# Reshaping a minibinder's interface with a MarR family regulator

The target was a MarR family transcriptional regulator from Burkholderiales.

Target sequence: MLKPAPSTAAKKSKASPAAGKTPRKQDFYTAEELSGDMCNNVGLLIKQVQSSLNRMIDLHVSPLGLTSRQWRPLVMIRYRNVNTPAELSRQAHVDTGAMTRTLDRLEAKKFLTRHRCPDDRRVVKLELTESGQNVADQILPAIATSLNTHLLGFSKPEVETMIALLQRMLVNGKLEESTCSGEQ

Starting binder sequence: QLRPLTLKERALRLFYYYYREQFPDADDDAPGPFGLTPDEFLEMVSKMSDEELEEIIAELEAMIAAQ

In silico complex, binder last:
């Protein structure tokens, strides 16, 4: 895990508090800094990296005749055992109307079928067809290619550290959401 | 690692590249090149001959180059 050097904290005009057992609180960004120079904004960089990764995946998948919105549910159904439209919408962070339209297109392409649950006719279950399974299996290499391209020249410890740092950011974000009792 | 693309596959890639560059957050319902959504384009090219595919590829390449 990579820790910031004290010189990074020294960019602030104030002396750092003494170290303890809890993680040291530091303010790395001010509103004034963000209004000017954006080149070291970690949030912007994460968004830019995500966009770059997704663009490459989408281009590699597009010869399969799938848009970005269409290939993601196939992977979720095939590899993450997601089998209802409600669960897909929730996990993909896509509203239910948009997901329904995407599923309509995937069914029209004969990649999946929908059927009502015998125990509750309002519950719809999703199942990939054989061709849907085959096309979903072709998406994973595109994902791997994009990731490996963006990681060219990285060492294994560097990749492991980056994963740990990103996961730590996710944990920090969830803790603040819980204490504020609000949505972000 | 990836096999060479057929003409149909090349047309789909070029259409989607242009579509994505012009409408980066668009819903799949928005019409793009030729007034077609991505799925409408897929349906159209699925019925095209190789000569028709070569023509539409050249047109898409010209549109991309003009950007």
């Amino acid at each position: 895990m990579l820790k910031p050097a004290p010189s990074t904290a020294a960019k602030k005009s104030k002396a750092s508090p003494a170290a303890g057992k809890t993680p040291r609180k530091q303010d790395f960004y001010t509103a004034e800094e963000l209004s000017g120079d954006m080149c070291n904004n970690v949030g912007l960089l994460i968004k830019q990296v995500q966009s770059s990764l997704n663009r490459m995946i989408d281009l590699h998948v597009s010869p399969l005749g799938l848009t970005s919105r269409q290939w993601r549910p196939l992977v979720m159904i095939r590899y993450r055992n997601v089998n209802t439209p409600a669960e897909l919408s929730r996990q993909a962070h896509v509203d239910t109307g948009a997901m329904t339209r995407t599923l309509d297109r995937l069914e029209a392409k004969k990649f999946l079928t929908r059927h009502r649950c015998p125990d509750d006719r309002r519950v719809v279950k999703l199942e990939l067809t054989e061709s849907g399974q085959n096309v979903a299996d072709q998406i994973l290499p595109a994902i791997a290619t994009s990731l490996n391209t963006h990681l060219l020249g990285f060492s294994k410890p560097e990749v492991e550290t980056m994963i740990a740092l990103l996961q730590r950011m996710l944990v920090n974000g969830k803790l603040e959401e819980s204490t504020c009792s609000g949505e972000q | 690692q990836l096999r060479p693309l057929t003409l149909k596959e090349r047309a789909l890639r070029l259409f989607y590249y242009y579509y994505r560059e012009q409408f980066p957050d668009a819903d799949d319902d928005a019409p793009g090149p030729f007034g077609l959504t991505p799925d409408e384009f897929l349906e159209m090219v699925s019925k095209m001959s190789d000569e028709e595919l070569e023509e539409i590829i050249a047109e898409l390449e010209a549109m991309i180059a003009a950007q």

All structures and binding outcomes described here were computed, and none was measured.

## The central loop and its flanking helices

The first step made two binder substitutions, A26G in the central loop and L42F in helix 2. A26 had only grazed target R69, while L42 had rested on target G65. The predicted result was a gain in binding, and the variant became the running best. G26 formed a backbone hydrogen bond to target R69, F42 stayed against target G65, and binder R20 no longer sat near the like charge of target R55. Glycine's flexibility or the broad phenyl ring may have helped, but their effects were not separated.

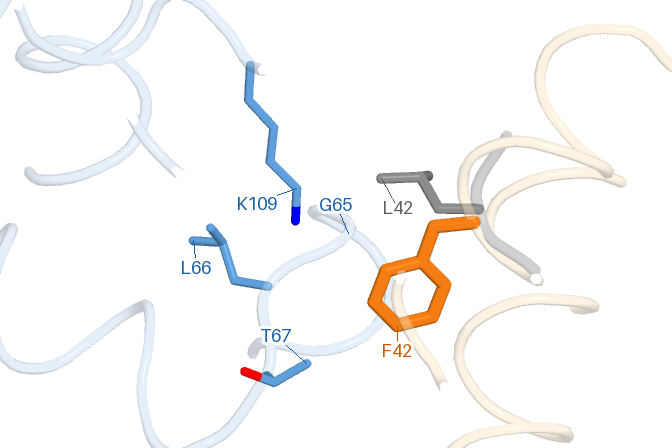
L42F beside target G65, L66 and T67, with the old side chain gray, the new one orange and target residues blue. These views use one predicted model apiece and draw its polar contacts as dashes; the discussion ignores those that don't recur across predictions.

The next step combined L12F, D28Y, D29N and F42Y. L12 had touched target P63, and F42 target G65. D28 had hydrogen-bonded to target T67 and leaned on target R69, while D29 had formed salt bridges with target R69 and R101. Together, the substitutions were predicted to strongly disfavor binding. No reliable bound arrangement emerged, perhaps because two negative charges had been removed opposite arginines.

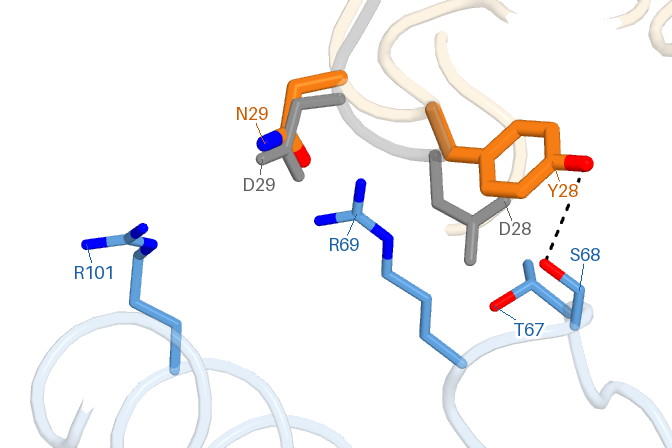
D28Y and D29N with target T67, R69 and R101.

L5F, Y16F, G26K and P38H followed. L5 had contacted target P63, G26 target R69, and P38 target T67. Y16 had lain against target D58, S62 and T67 and hydrogen-bonded to the backbone of target S68. Predicted affinity came out far behind the running best. The binder could not be placed with confidence, leaving the cause unresolved.

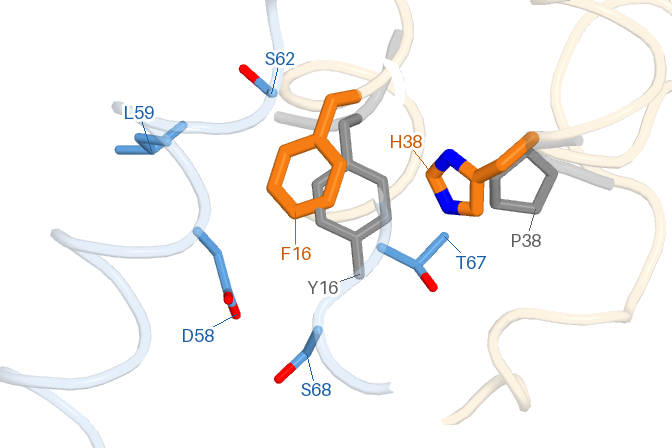
Y16F and P38H with target D58, S62, T67 and S68.

D28Y was then tried alone, replacing the loop aspartate beside target T67 and R69. The prediction was a large loss of binding. No dependable complex formed, so this substitution was enough to disrupt the modelled interface. A bulky, neutral ring probably suited this spot less than a small acid next to an arginine.

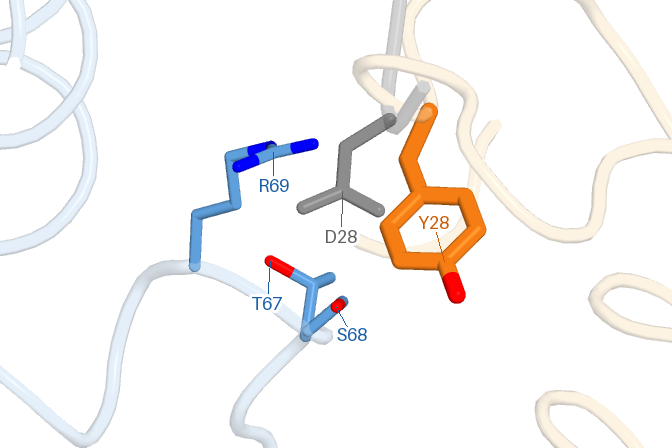
D28Y with target T67, S68 and R69.

Another step joined E9K, Y16H, D28F and D29N. In helix 1, E9 had touched target P63, and Y16 the patch around target S62. In the loop, D28 had met target T67 and R69, and D29 target R69 and R101. The set heavily disfavored computed binding. The binding geometry was uncertain, though another aromatic residue at position 28 plausibly repeated the problem of D28Y.

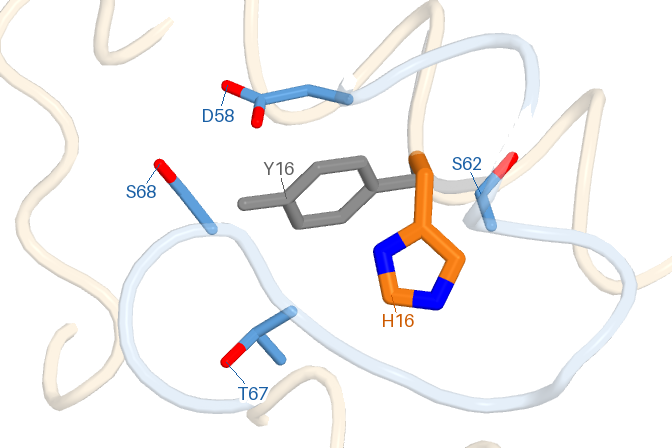
Y16H, overlaid on the earlier design's pose, with target D58, S62, T67 and S68.

R20K and D27Y came next. R20, in helix 1, had formed a salt bridge with target D58, and loop residue D27 had brushed target R69. Expected affinity fell behind the running best. K20 kept the salt bridge, but Y27 found no lasting partner and G26 lost its hydrogen bond to target R69. A disturbed, less acidic loop was one possible cause, although the lysine could have contributed.

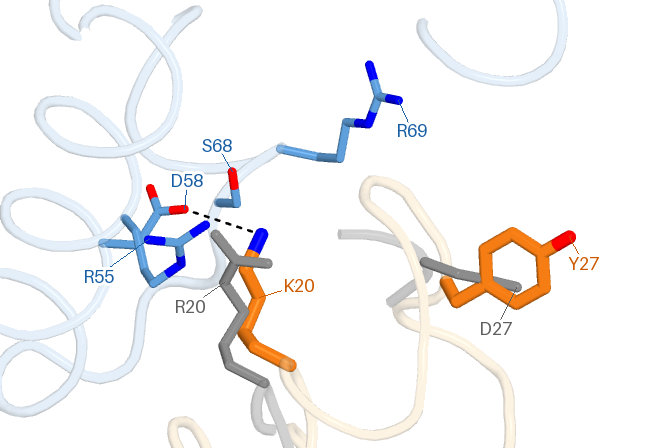
R20K and D27Y with target R55, D58 and R69.

## Helix contacts from target L59 to K109

The following step introduced Y17R, D29E, P38A and D39F. Y17 had contacted target L59, D29 target R69 and R101, and P38 target T67. D39, in helix 2, had hydrogen-bonded to target Q70 and formed salt bridges with target R105 and K109. Binding showed a large predicted loss. No trustworthy placement was found. Phenylalanine could supply none of the polar bonds of D39, making it a likely but unproven cause.

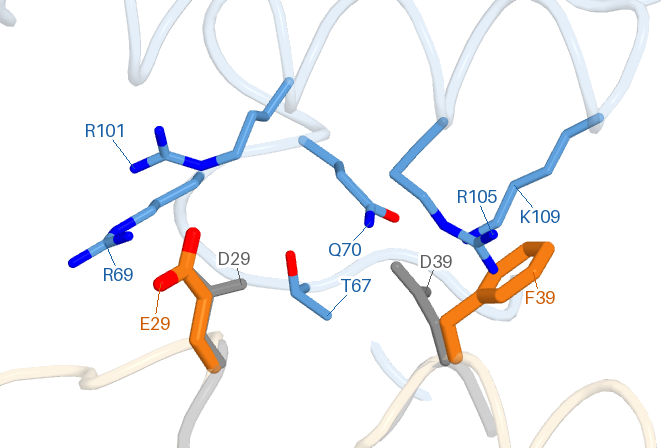
D39F and D29E, overlaid on the earlier design's pose, with target R69, Q70, R101, R105 and K109.

E9M, L12A, E21D and F42M were tested together. E9 and L12 had rested on target P63, E21 had formed a salt bridge with target R55, and F42 had covered target G65. The combination was predicted to weigh heavily against binding. With no convincing complex to inspect, the loss could not be traced to any one substitution.

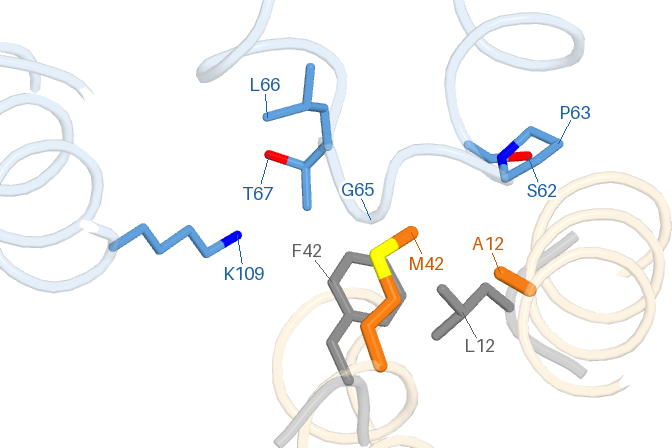
F42M and L12A with target P63, G65, L66 and T67.

Then came R13I, D27F, P38G and F42W, at positions that had touched target P63, R69 (faintly), T67 and G65, respectively. Modelled affinity trailed the running best by a wide margin. The binder's position was unresolved. Glycine might have loosened helix 2, or tryptophan might have crowded the interface, but no contacts were available to check either idea.

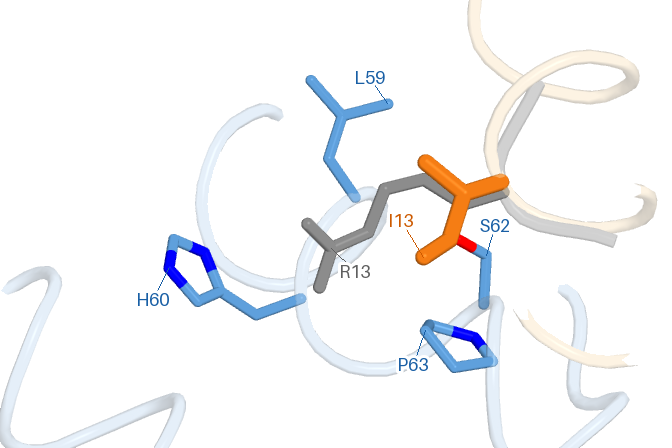
R13I, overlaid on the earlier design's pose, with target L59, S62 and P63.

## Helix 1 around target P63

E9Q replaced a glutamate that had lain against target P63. Predicted binding was essentially unchanged, so the running best stood. Q9 made the same contact, suggesting that this packing did not need a negative charge.

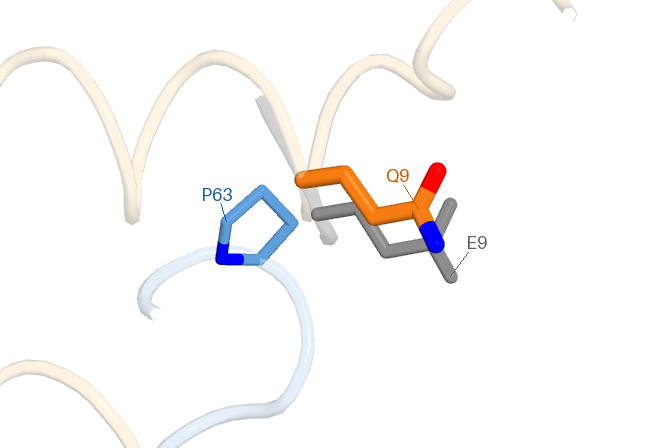
E9Q with target P63.

L12N changed a leucine one helical turn along, also against target P63. It favored predicted binding and entered the running best. N12 still touched target P63, while G26 lost its bond to target R69, and D28 lost both its bond to target T67 and its packing against target R69. These contacts did not explain the gain, but they implied that those loop bonds were dispensable.

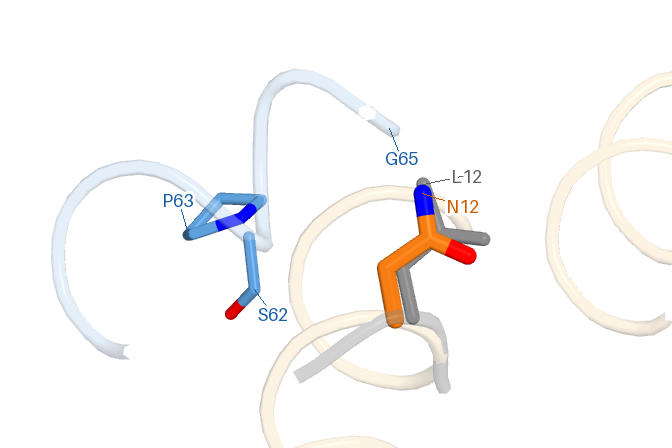
L12N with target S62, P63 and G65.

The next step combined Q1S, E9Q, R13Y and I56V. Q1 and I56 had made no persistent target contact, E9 had touched target P63, and R13 had spanned target L59 and P63. Computed affinity came out ahead, and all four substitutions were carried forward. Q9 and Y13 kept the same partners, while S1 and V56 gained none. Since E9Q alone had been neutral earlier, an aromatic ring on the nonpolar leucine and proline was the most plausible explanation, though R13Y was not isolated.

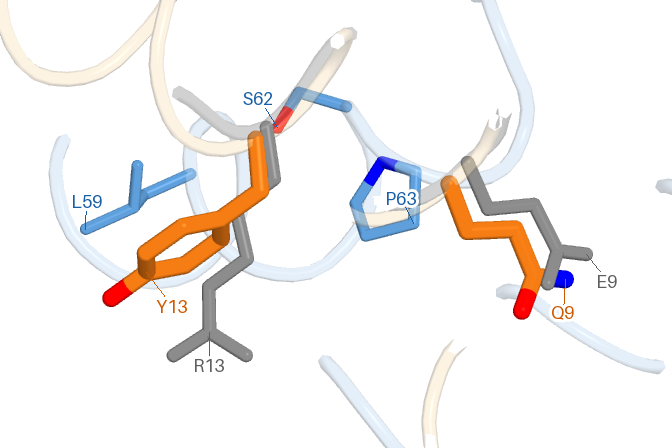
R13Y and E9Q with target L59, S62 and P63.

## From helix 1 through the loop to helix 2

F23R altered a loop residue that had no stable target partner. The prediction was no real change in binding, and the substitution was not kept. R23 found no partner either, which probably explained the indifference.

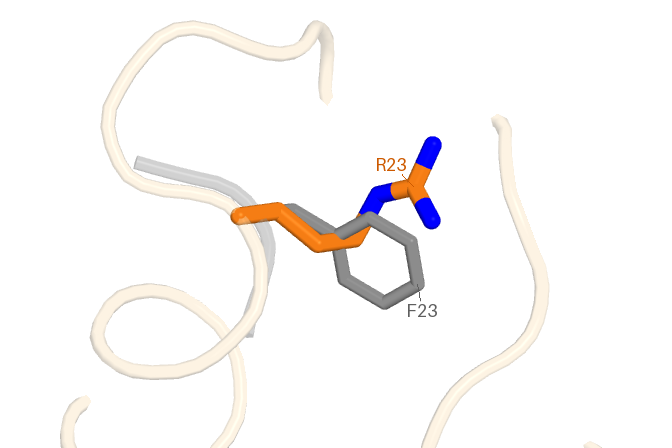
F23R, with no target residue near enough to be drawn.

E21A and P33A replaced a helix 1 glutamate and a loop proline, neither in steady contact with the target in the running best. The pair had a neutral influence on predicted binding and was not carried forward. Neither alanine engaged the target, suggesting that the original side chains had contributed little.

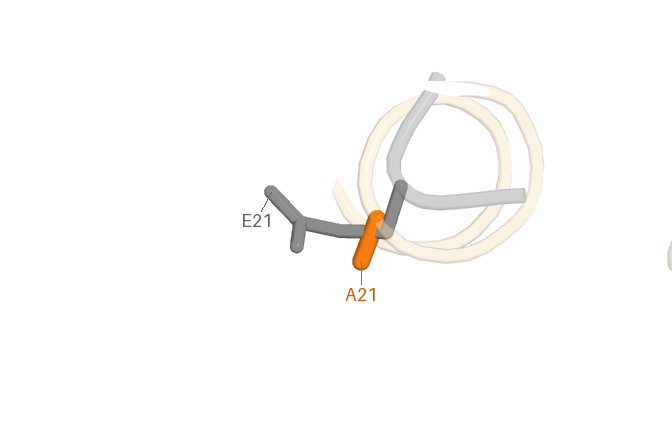
E21A, with no target residue near enough to be drawn.

L5F, Y13W, P24F and D39S followed. L5 had touched target P63, Y13 target L59 and P63, and P24 nothing consistently, while D39 had bonded to target Q70, R105 and K109. Expected affinity dropped far below the running best. No reliable complex was obtained. Losing the salt bridges of D39 was again a reasonable suspect, although L5F had also appeared in an earlier large loss.

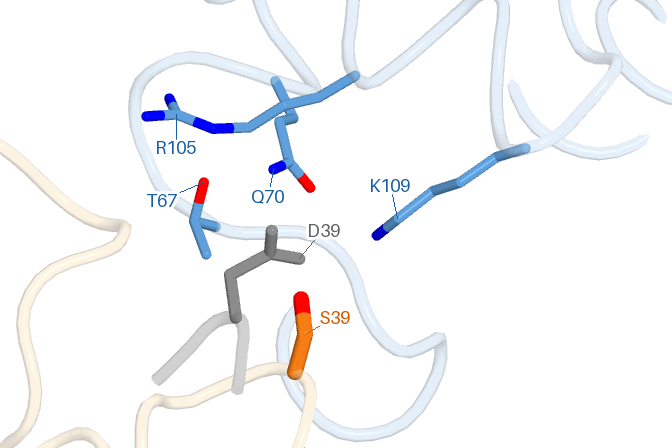
D39S with target Q70, R105 and K109.

Another step made Y13R, Y16W, D27E and F42E. Y13 had covered target L59 and P63, and Y16 target D58, L59 and S62. D27 had made a backbone hydrogen bond to target R69, and F42 had lain across target G65, L66 and T67. The computed outcome was a large loss of binding. R13 only skimmed target S62 and P63, W16 shifted to target S62 and T67, and E27 disengaged. E42 still touched target G65 and added salt bridges with target R105 and K109, while N12 reached target G65. The new contacts apparently could not repay the lost aromatic packing and loop bond.

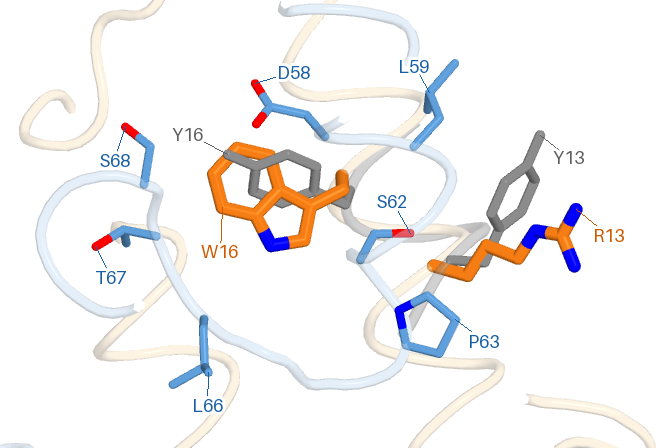
Y16W and Y13R with target L59, S62, P63 and T67.

Y16A replaced the tyrosine lying against target D58, L59 and S62. It disfavored predicted binding, and the running best stayed. A16 hardly reached target L59 and S62, and N12 lost contact with target P63. The ring therefore seemed both to supply packing and to help seat helix 1.

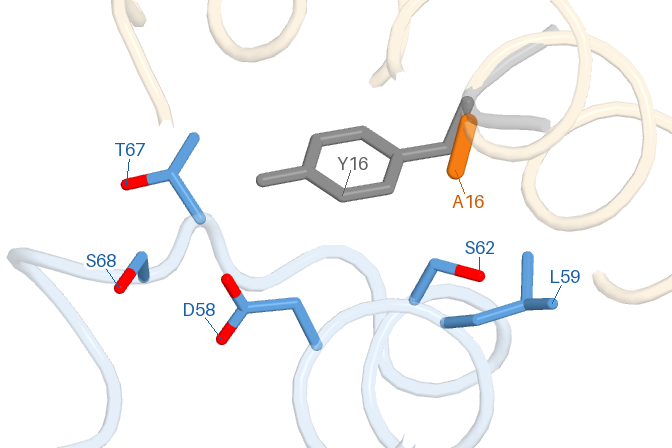
Y16A with target D58, L59 and S62.

## The whole interface

The overall best design carried Q1S, E9Q, L12N, R13Y, A26G, L42F and I56V. Its predicted binding was far better than that of the starting binder, and its interface was modelled with confidence.

Final binder sequence: SLRPLTLKQRANYLFYYYYREQFPDGDDDAPGPFGLTPDEFFEMVSKMSDEELEEVIAELEAMIAAQ

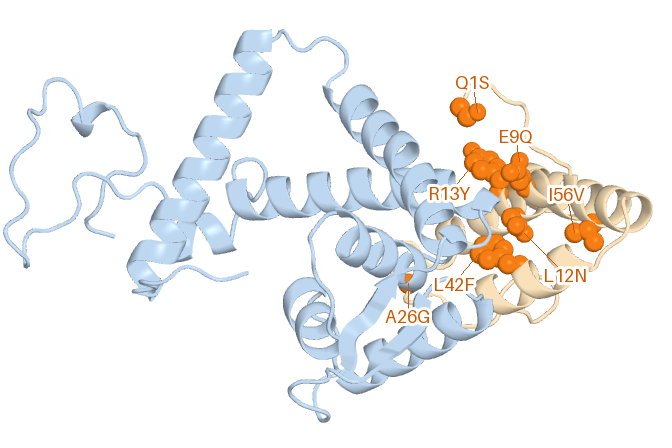
The final complex, with the target pale blue, the binder pale orange and side chains that differ from the start as orange spheres.

The predictions favored aromatic packing flanked by complementary charges. Binder Y13, Y16 and Y17 covered the target helix around L59, with the most direct evidence for Y16, and binder F42 lay on the target loop from G65 to T67. Beside target P63, binder position 12 did better with asparagine than leucine, and position 9 accepted glutamate or glutamine. Binder R20 paired with target D58, D29 with target R69, D39 with target R105 and K109, and E43 with target R105.

The predictions argued most clearly against tyrosine at binder position 28, probably other aromatic rings there too, and trimming Y16 to alanine. Replacing D29, P38 or D39, or exchanging F42 for another large or charged residue, also accompanied large predicted losses, though only alongside other substitutions.